# Mutating an antibody Fv against a DUF4180 protein

The target is a DUF4180 domain-containing protein from the Bacteroidota/Chlorobiota group.

Target (residues unprefixed): MDVSVTIERKEQYLRVIVSGENTLTNVLAYMDEIYKACLTQNVNHVLIEERLTGPNLDTFDVFEVVIKNFGRARTLGLRIAYVDLNADHSKRGLKFAENLAHIRGVNVAVFTDTETANPWLLQDLPGCAA

Starting Fv (heavy chain H:, light chain L:, each numbered sequentially): VH: QVQLVQSGAEVKKPGESVKVSCKASGYTLNVPVLHWVRQAPGQGLEWMGWIDLVEGATQYNEKFKGRVTITADKSTSTAYMELSSLRSEDTAVYYCARELWGLDYWGQGTTVTVSS VL: DIQMTQSPSSLSASVGDRVTITCKASQNVQSWLAWYQQKPGKAPKLLISSADILQSGVPSRFSGSGSGTDFTLTISSLQPEDFATYFCQQGLLKPYTFGQGTKVEIK

This is the structural model for those sequences.
């Protein structure tokens, strides 16, 4: 089953809207699309607005996602604001994923709303008073 | 630039073990996952497992369950693959390869010959 | 395990020909598909990742397409250095599996 990914180029970042079922394969698929877009558009700031349905990925699946992707995130110098818009998902699961990524040097922060995520994402950009 | 340099060829008898090394020359902490892939003579490629060089986490192809062990020494930027209880069908070239966008850098390969 | 089946197993072609190699996955692998070239006695070389992203330093005559289960590698105008064996590989789900290979030979 497919996942829906919309990638909108903003002036200094990509805004990515993701919907579909919360599965390991769908998460790997949408992350691959994001990294391709960052590479081809030469953009390293990403806002991910995730609206996936179904329960949190289990801890093994979260670990797989981090292992498959952290090298790309580091090599591209990404700063990622990850917003989980599924109100049924636990904040503990989000912090687990964040911690796994931080141990591996990935510049990512997790949020439950876009309003707090956007200023954090932009605060290190030249000419931005974020 | 990243280069992966593997240990030299090995000749083994059935039942023995072999340990192949893979050193990342020019390695930075930005090259974090190494895979092991083998190729028997005249055959295709077979994935054996990977290791996360940051924390040493591993995943293995179940085909090799109990016979393959992948480890790393972070201080020397060297990964190791040990295959035990060798059989003649384990005769192959063993490669390490970095994963970033697919397996984009490969070691030169280590030939392991298992014969009586 | 996800089986990767390449077609054809071998082909003969002349310099300048357009060559098409296909790869079929037994399950949906999304775009987690890579293509490799291997010459005798050498390690494989990555040509294409993510189904259609050309690796740096690979000539533009190589291209990839497809998603899901059906993928294609195309060489638009075959050159003498392109005679080799080509492999596809899925990287979505472990064990990460390769196609059996397609040998491209001089006609």
């Amino acid at each position: 089953m497919d996942v829906s990914v919309t990638i909108e180029r903003k002036e200094q970042y990509l805004r990515v809207i993701v919907s579909g079922e919360n599965t390991l394969t769908n998460v790997l698929a949408y992350m691959d699309e994001i990294y391709k877009a960052c590479l081809t558009q030469n953009v390293n700031h990403v806002l991910i607005e995730e609206r996936l349905t179904g329960p949190n990925l289990d801890t093994f699946d979260v670990f797989e996602v981090v292992i498959k992707n952290f090298g790309r995130a580091r090599t591209l110098g990404l700063r990622i604001a990850y917003v989980d818009l599924n109100a049924d998902h636990s904040k503990r699961g989000l912090k687990f994923a964040e911690n796994l990524a931080h141990i591996r040097g990935v510049n990512v922060a997790v949020f439950t709303d876009t309003e707090t995520a956007n200023p954090w994402l932009l605060q290190d950009l030249p000419g931005c008073a974020a | 630039q990243v280069q992966l340099v593997q240990s030299g060829a090995e000749v083994k008898k059935p039942g023995e073990s072999v340990k192949v090394s893979c050193k990342a020359s020019g390695y930075t902490l930005n090259v974090p996952v190494l895979h092991w892939v083998r190729q028997a003579p005249g055959q295709g490629l077979e994935w054996m497992g990977w290791i996360d060089l940051v924390e040493g986490a591993t995943q293995y192809n179940e085909k090799f369950k109990g016979r393959v062990t992948i480890t790393a020494d972070k201080s020397t930027s060297t990964a190791y693959m040990e295959l035990s209880s060798l059989r003649s069908e384990d005769t192959a070239v063993y490669y390490c390869a970095r994963e970033l966008w697919g397996l984009d850098y490969w070691g030169q390969g280590t030939t392991v010959t298992v014969s009586s | 395990d996800i089986q990767m089946t390449q077609s054809p197993s071998s082909l003969s072609a002349s310099v300048g020909d357009r060559v098409t190699i296909t790869c079929k996955a037994s399950q949906n692998v999304q775009s987690w598909l890579a293509w490799y070239q291997q010459k005798p006695g050498k390690a494989p070389k990555l040509l294409i990742s993510s189904a259609d992203i050309l690796q740096s330093g690979v000539p533009s005559r190589f291209s990839g397409s497809g998603s899901g289960t059906d993928f294609t590698l195309t060489i638009s105008s075959l050159q003498p250095e392109d005679f080799a064996t080509y492999f596809c590989q899925q990287g979505l789900l472990k064990p990460y599996t390769f196609g059996q290979g397609t040998k491209v030979e001089i006609k």

All structures and binding effects here are computed estimates, untested by experiment.

## Step 1

What do H:Glu55Ser in CDR-H2 and L:Tyr96Trp in CDR-L3 do to the starting design, our first reference?

Result: Predicted binding is reduced. In the reference, H:Glu55 forms a salt bridge with Arg104, and L:Tyr96 hydrogen-bonds to Glu64. The variant has no reliable pose, but serine lacks the charge and tryptophan the hydroxyl, so either loss could matter.

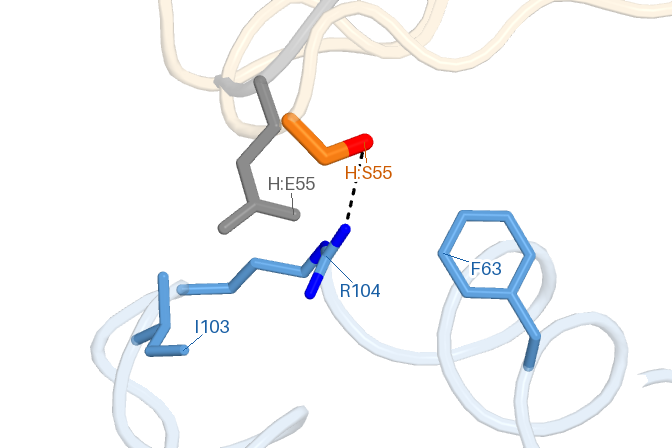
H:Glu55Ser beside Phe63, Ile103 and Arg104, with the old side chain gray, the new one orange and target residues blue. Only one of the repeated predictions is pictured each time, with dashes for its possible hydrogen bonds; the discussion ignores those that don't recur across predictions.

## Step 2

How does the reference respond to H:Val54Met in CDR-H2 and H:Leu100Asn in CDR-H3?

Result: The variant ranks lower. H:Val54 rests against Phe70 and Arg104, and H:Leu100 against Gly71, Arg72 and Thr75. Longer methionine or shorter, polar asparagine may fit poorly, though the new pose is too uncertain to tell.

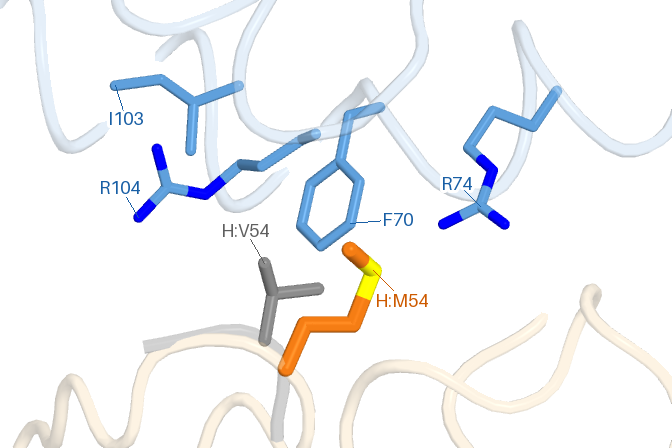
H:Val54Met overlaid on the reference pose, near Phe70 and Arg104.

## Step 3

What follows from L:Ile53Thr in CDR-L2 and L:Lys94Asn in CDR-L3?

Result: The pair is expected to reduce affinity, and the model cannot place the variant confidently. L:Ile53 lies against Lys36, whereas L:Lys94 only grazes Phe60. Threonine plausibly offers less nonpolar surface to the lysine's hydrocarbon stem.

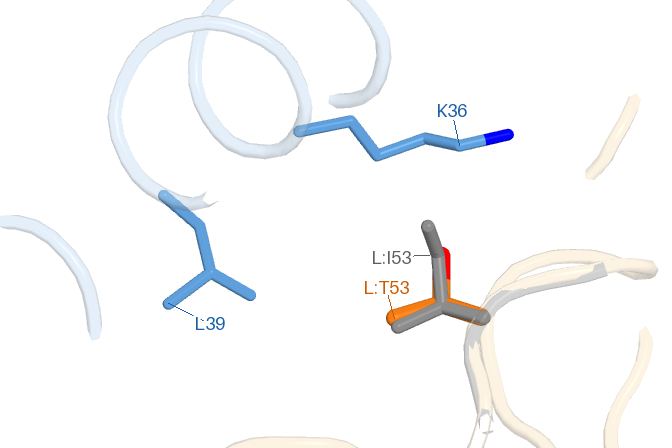
L:Ile53Thr overlaid on the reference pose, near Lys36 and Leu39.

## Step 4

What happens with the CDR-H1 neighbors H:Pro32Gln and H:Val33Ile?

Result: They are predicted to strengthen binding, and this design becomes the reference. H:Gln32 keeps proline's contact with Phe70, leaves Gly71 and hydrogen-bonds to Arg104. H:Ile33, one carbon larger than valine, reaches Ile67 as well as Phe70. Fuller coverage of this hydrophobic patch may help offset the loss of H:Glu55's salt bridge.

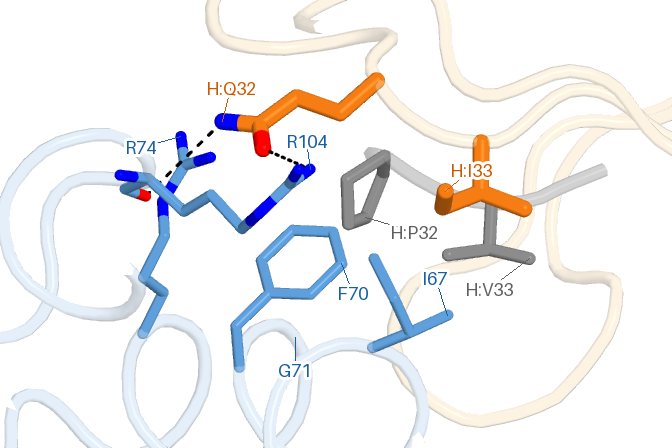
H:Pro32Gln and H:Val33Ile with Ile67, Phe70, Gly71 and Arg104.

## Step 5

Where do H:Leu100Gln in CDR-H3 and L:Gln30Tyr in CDR-L1 take the design?

Result: It ranks higher, and both mutations carry forward. H:Gln100 keeps Gly71 but loses Phe70, while L:Tyr30 keeps Ala29 but loses a hydrogen bond to the Thr25 backbone. These losses do not explain the gain. Light-chain resettling might: L:Trp32 regains a hydrogen bond to the Leu28 backbone, and L:Leu92 and L:Leu93 meet Thr25.

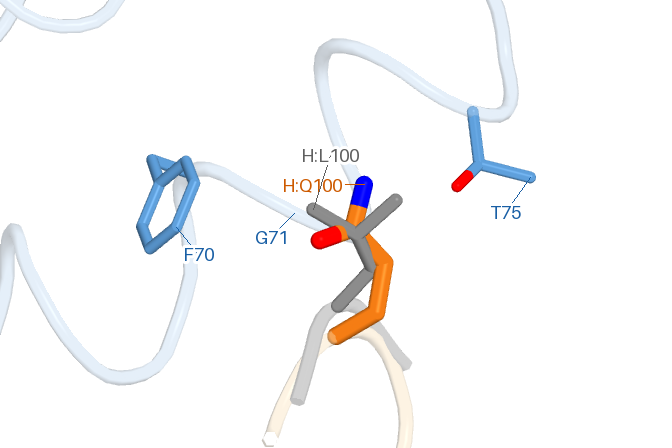
H:Leu100Gln beside Phe70, Gly71 and Thr75.

## Step 6

What is the effect of H:Leu53Ile in CDR-H2 and L:Ser31Asn in CDR-L1?

Result: Predicted binding is sharply reduced, with no dependable pose. H:Leu53 has no consistent target contact, and L:Ser31 only brushes Asp32 and Lys36. Such sparse contacts leave the drop unexplained.

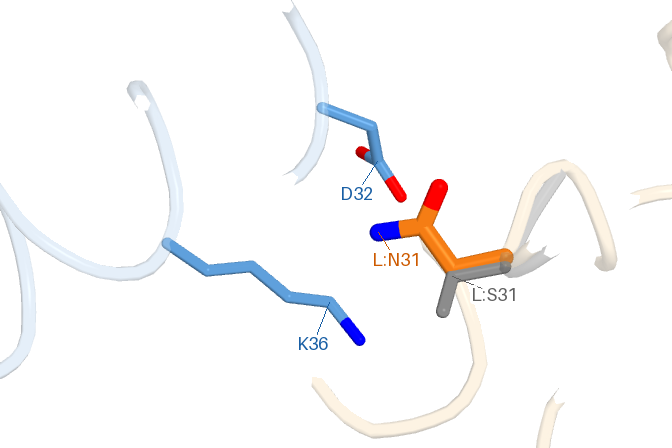
L:Ser31Asn overlaid on the reference pose, near Asp32 and Lys36.

## Step 7

How do the aromatic exchanges L:Trp32Tyr in CDR-L1 and L:Tyr96Trp in CDR-L3 fare?

Result: The variant is much less likely to bind, by the model. L:Tyr32 retains tryptophan's contacts with Leu28, Asp32, Lys68 and Arg72, though with a smaller ring. L:Trp96 touches Glu64 and Lys68 but lacks the hydrogen bond to Glu64. Step 1 shares this mutation, suggesting that the L:Tyr96 hydroxyl matters.

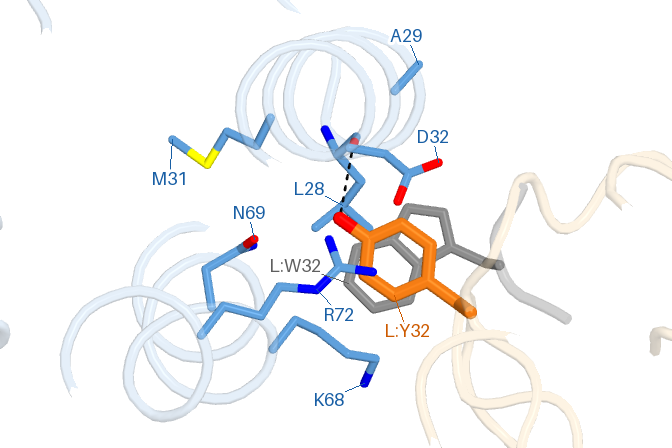
L:Trp32Tyr among Leu28, Asp32, Lys68 and Arg72.

## Step 8

What comes of H:Trp101Tyr in CDR-H3 with L:Gly91Ser in CDR-L3?

Result: The design ranks far lower. H:Trp101 spans Tyr35, Arg72 and Leu76. Tyrosine hydrogen-bonds to Tyr35 and touches Thr75 but loses Arg72 and Leu76, so a new polar bond may not replace the broad indole surface. L:Ser91 preserves glycine's backbone hydrogen bond to Lys68.

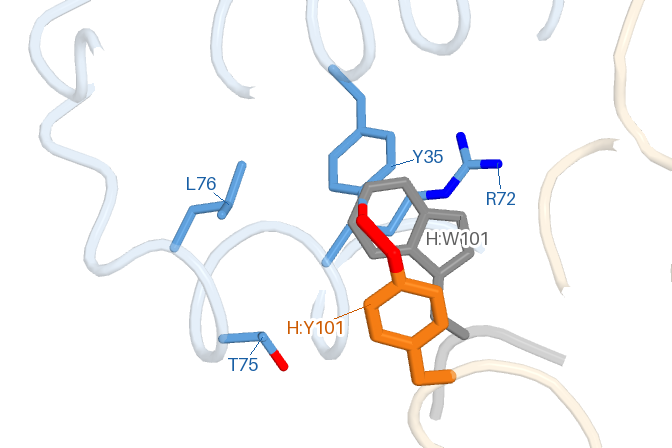
H:Trp101Tyr among Tyr35, Arg72, Thr75 and Leu76.

## Step 9

What about H:Asp52Tyr in CDR-H2 together with H:Trp101Ile in CDR-H3?

Result: These mutations are predicted to weaken binding. H:Tyr52 lies against Ile67, Phe70 and Arg104 but gives up aspartate's salt bridge to Arg104, which H:Glu55 takes over. The smaller H:Ile101 keeps Tyr35 and Arg72 but misses Leu76. Either change could be responsible.

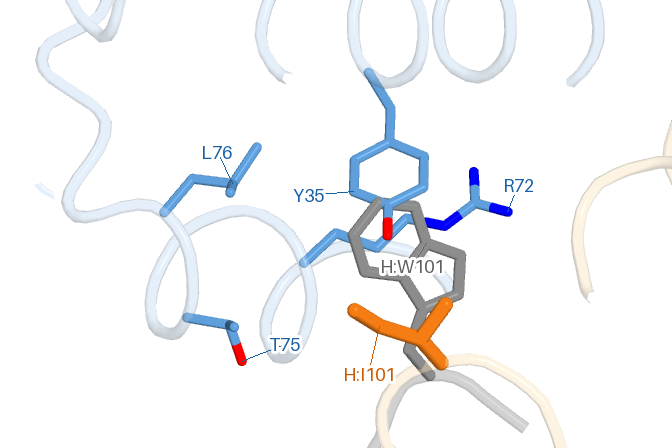
H:Trp101Ile among Tyr35, Arg72, Thr75 and Leu76.

## Step 10

How do two new charges, H:Gln32Asp in CDR-H1 and L:Trp32Arg in CDR-L1, affect the reference?

Result: They are expected to reduce affinity greatly, and no convincing pose emerges. Aspartate puts a charge where H:Gln32 meets Phe70 and Arg104. Arginine replaces a ring nestled against Lys68 and Arg72, which may repel it despite nearby Asp32.

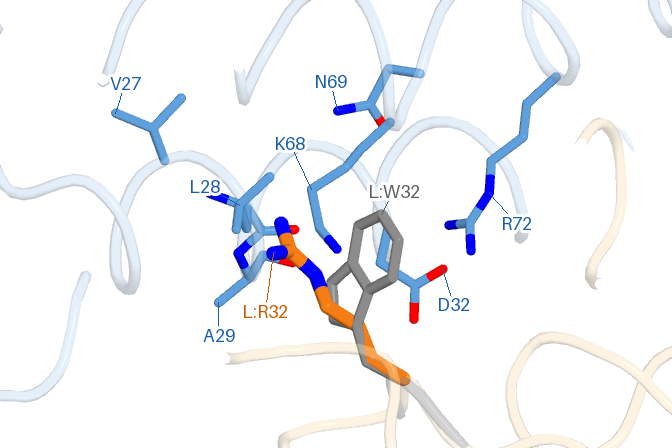
L:Trp32Arg overlaid on the reference pose, among Leu28, Asp32, Lys68 and Arg72.

## Step 11

What do H:Leu29Asn in CDR-H1 and L:Gly91Asp in CDR-L3 bring?

Result: Predicted binding is improved, making this the new reference. H:Asn29, like leucine, only skims Arg74. L:Asp91 keeps the backbone hydrogen bond to Lys68, and H:Trp101 gains Thr75. A negative charge near Lys68 and Arg72 could offer an attraction that serine in step 8 could not, although no new salt bridge appears.

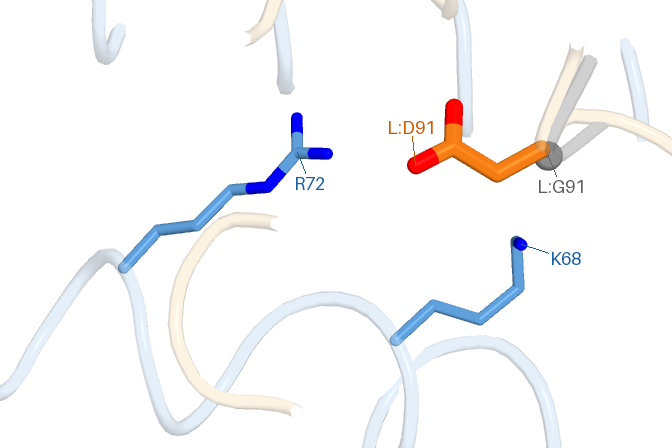
L:Gly91Asp beside Lys68 and Arg72.

## Step 12

How does the design take H:Trp101Phe in CDR-H3 and L:Tyr30Thr in CDR-L1?

Result: Binding is less likely, by the model. H:Phe101 holds Tyr35 and Arg72 but loses Thr75 and Leu76, while L:Thr30 keeps Ala29 and adds Met1. Phenylalanine's single ring probably underfills the site.

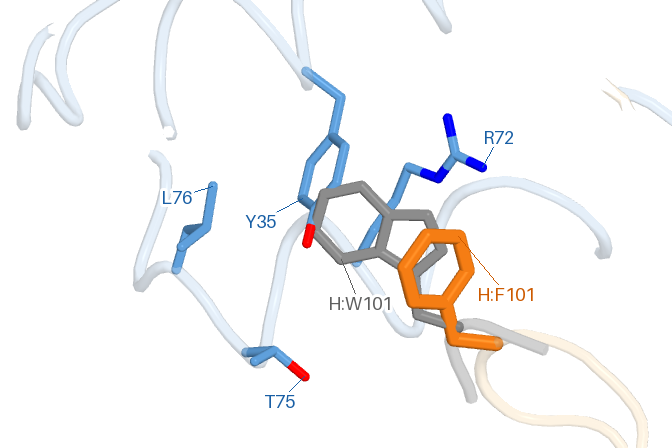
H:Trp101Phe among Tyr35, Arg72, Thr75 and Leu76.

## Step 13

What happens when H:Glu55Ser in CDR-H2 accompanies L:Ser50Thr in CDR-L2?

Result: The variant ranks much lower, and its pose shifts. H:Ser55 loses glutamate's contact with Ile103. L:Ser50 hydrogen-bonds to Asp32 and Arg72 and, through its backbone, to Lys36, whereas threonine merely grazes Arg92. Its extra methyl may crowd this polar network.

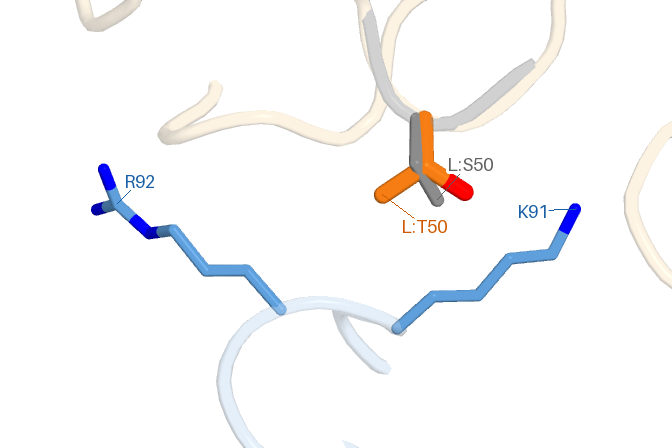
L:Ser50Thr near Lys91 and Arg92, with the reference binder overlaid on the new pose.

## Step 14

How does H:Trp101Tyr in CDR-H3 behave alongside L:Asp52Ser in CDR-L2?

Result: Predicted binding is greatly reduced. H:Tyr101 again hydrogen-bonds to Tyr35 and misses Leu76. Neutral L:Ser52 loses aspartate's salt bridge to Lys36, and L:Ile53 also leaves that lysine. Both sites plausibly contribute.

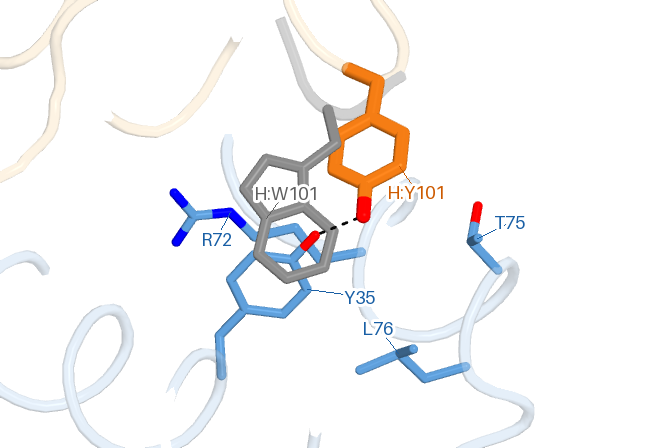
H:Trp101Tyr among Tyr35, Arg72, Thr75 and Leu76.

## Step 15

What do L:Ile53Ser in CDR-L2 and L:Leu93Phe in CDR-L3 do?

Result: They are predicted to weaken binding substantially, despite added salt bridges from H:Glu99 to Lys68 and L:Lys94 to Glu64. L:Phe93 meets Thr25 as leucine does, but L:Ser53 hardly reaches Lys36 and Leu39, which isoleucine covers. As in step 3, a smaller polar residue seems ill suited here.

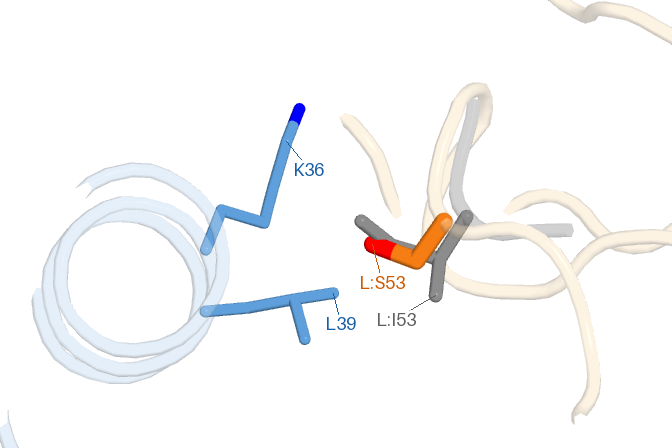
L:Ile53Ser beside Lys36 and Leu39.

## What this target wants

The best design comes from step 11 and ranks far above the start, with a confidently modeled interface. It carries H:Leu29Asn, H:Pro32Gln, H:Val33Ile, H:Leu100Gln, L:Gln30Tyr and L:Gly91Asp.

Final Fv: VH: QVQLVQSGAEVKKPGESVKVSCKASGYTNNVQILHWVRQAPGQGLEWMGWIDLVEGATQYNEKFKGRVTITADKSTSTAYMELSSLRSEDTAVYYCAREQWGLDYWGQGTTVTVSS VL: DIQMTQSPSSLSASVGDRVTITCKASQNVYSWLAWYQQKPGKAPKLLISSADILQSGVPSRFSGSGSGTDFTLTISSLQPEDFATYFCQQDLLKPYTFGQGTKVEIK

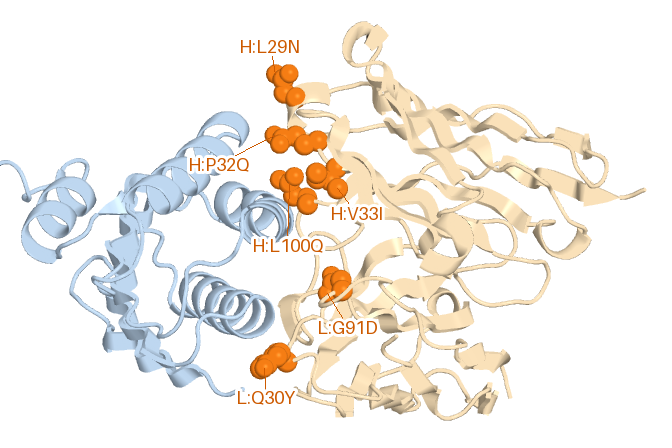
The final complex, with the target pale blue, the binder pale orange and side chains that differ from the start as orange spheres.

Because the mutations come in pairs, each position's preference is an inference. On this helical surface, the predictions favor two broad indole rings: H:Trp101, whose replacements all lose Leu76, and L:Trp32, among Leu28, Asp32, Lys68 and Arg72. They also favor nonpolar cover from H:Ile33 over Ile67 and Phe70, with H:Gln32 alongside, and from L:Ile53 over Lys36 and Leu39.

Among polar contacts, they favor acids near basic target residues: H:Asp52 at Arg104, L:Asp52 at Lys36 and perhaps L:Asp91 near Lys68. Hydroxyls suit L:Ser50, by Asp32 and Arg72, and L:Tyr96, by Glu64.

The predictions argue against shrinking either tryptophan, making L:Ile53 polar, enlarging L:Ser50, removing the L:Tyr96 hydroxyl, or trimming H:Glu55 or L:Asp52 to serine.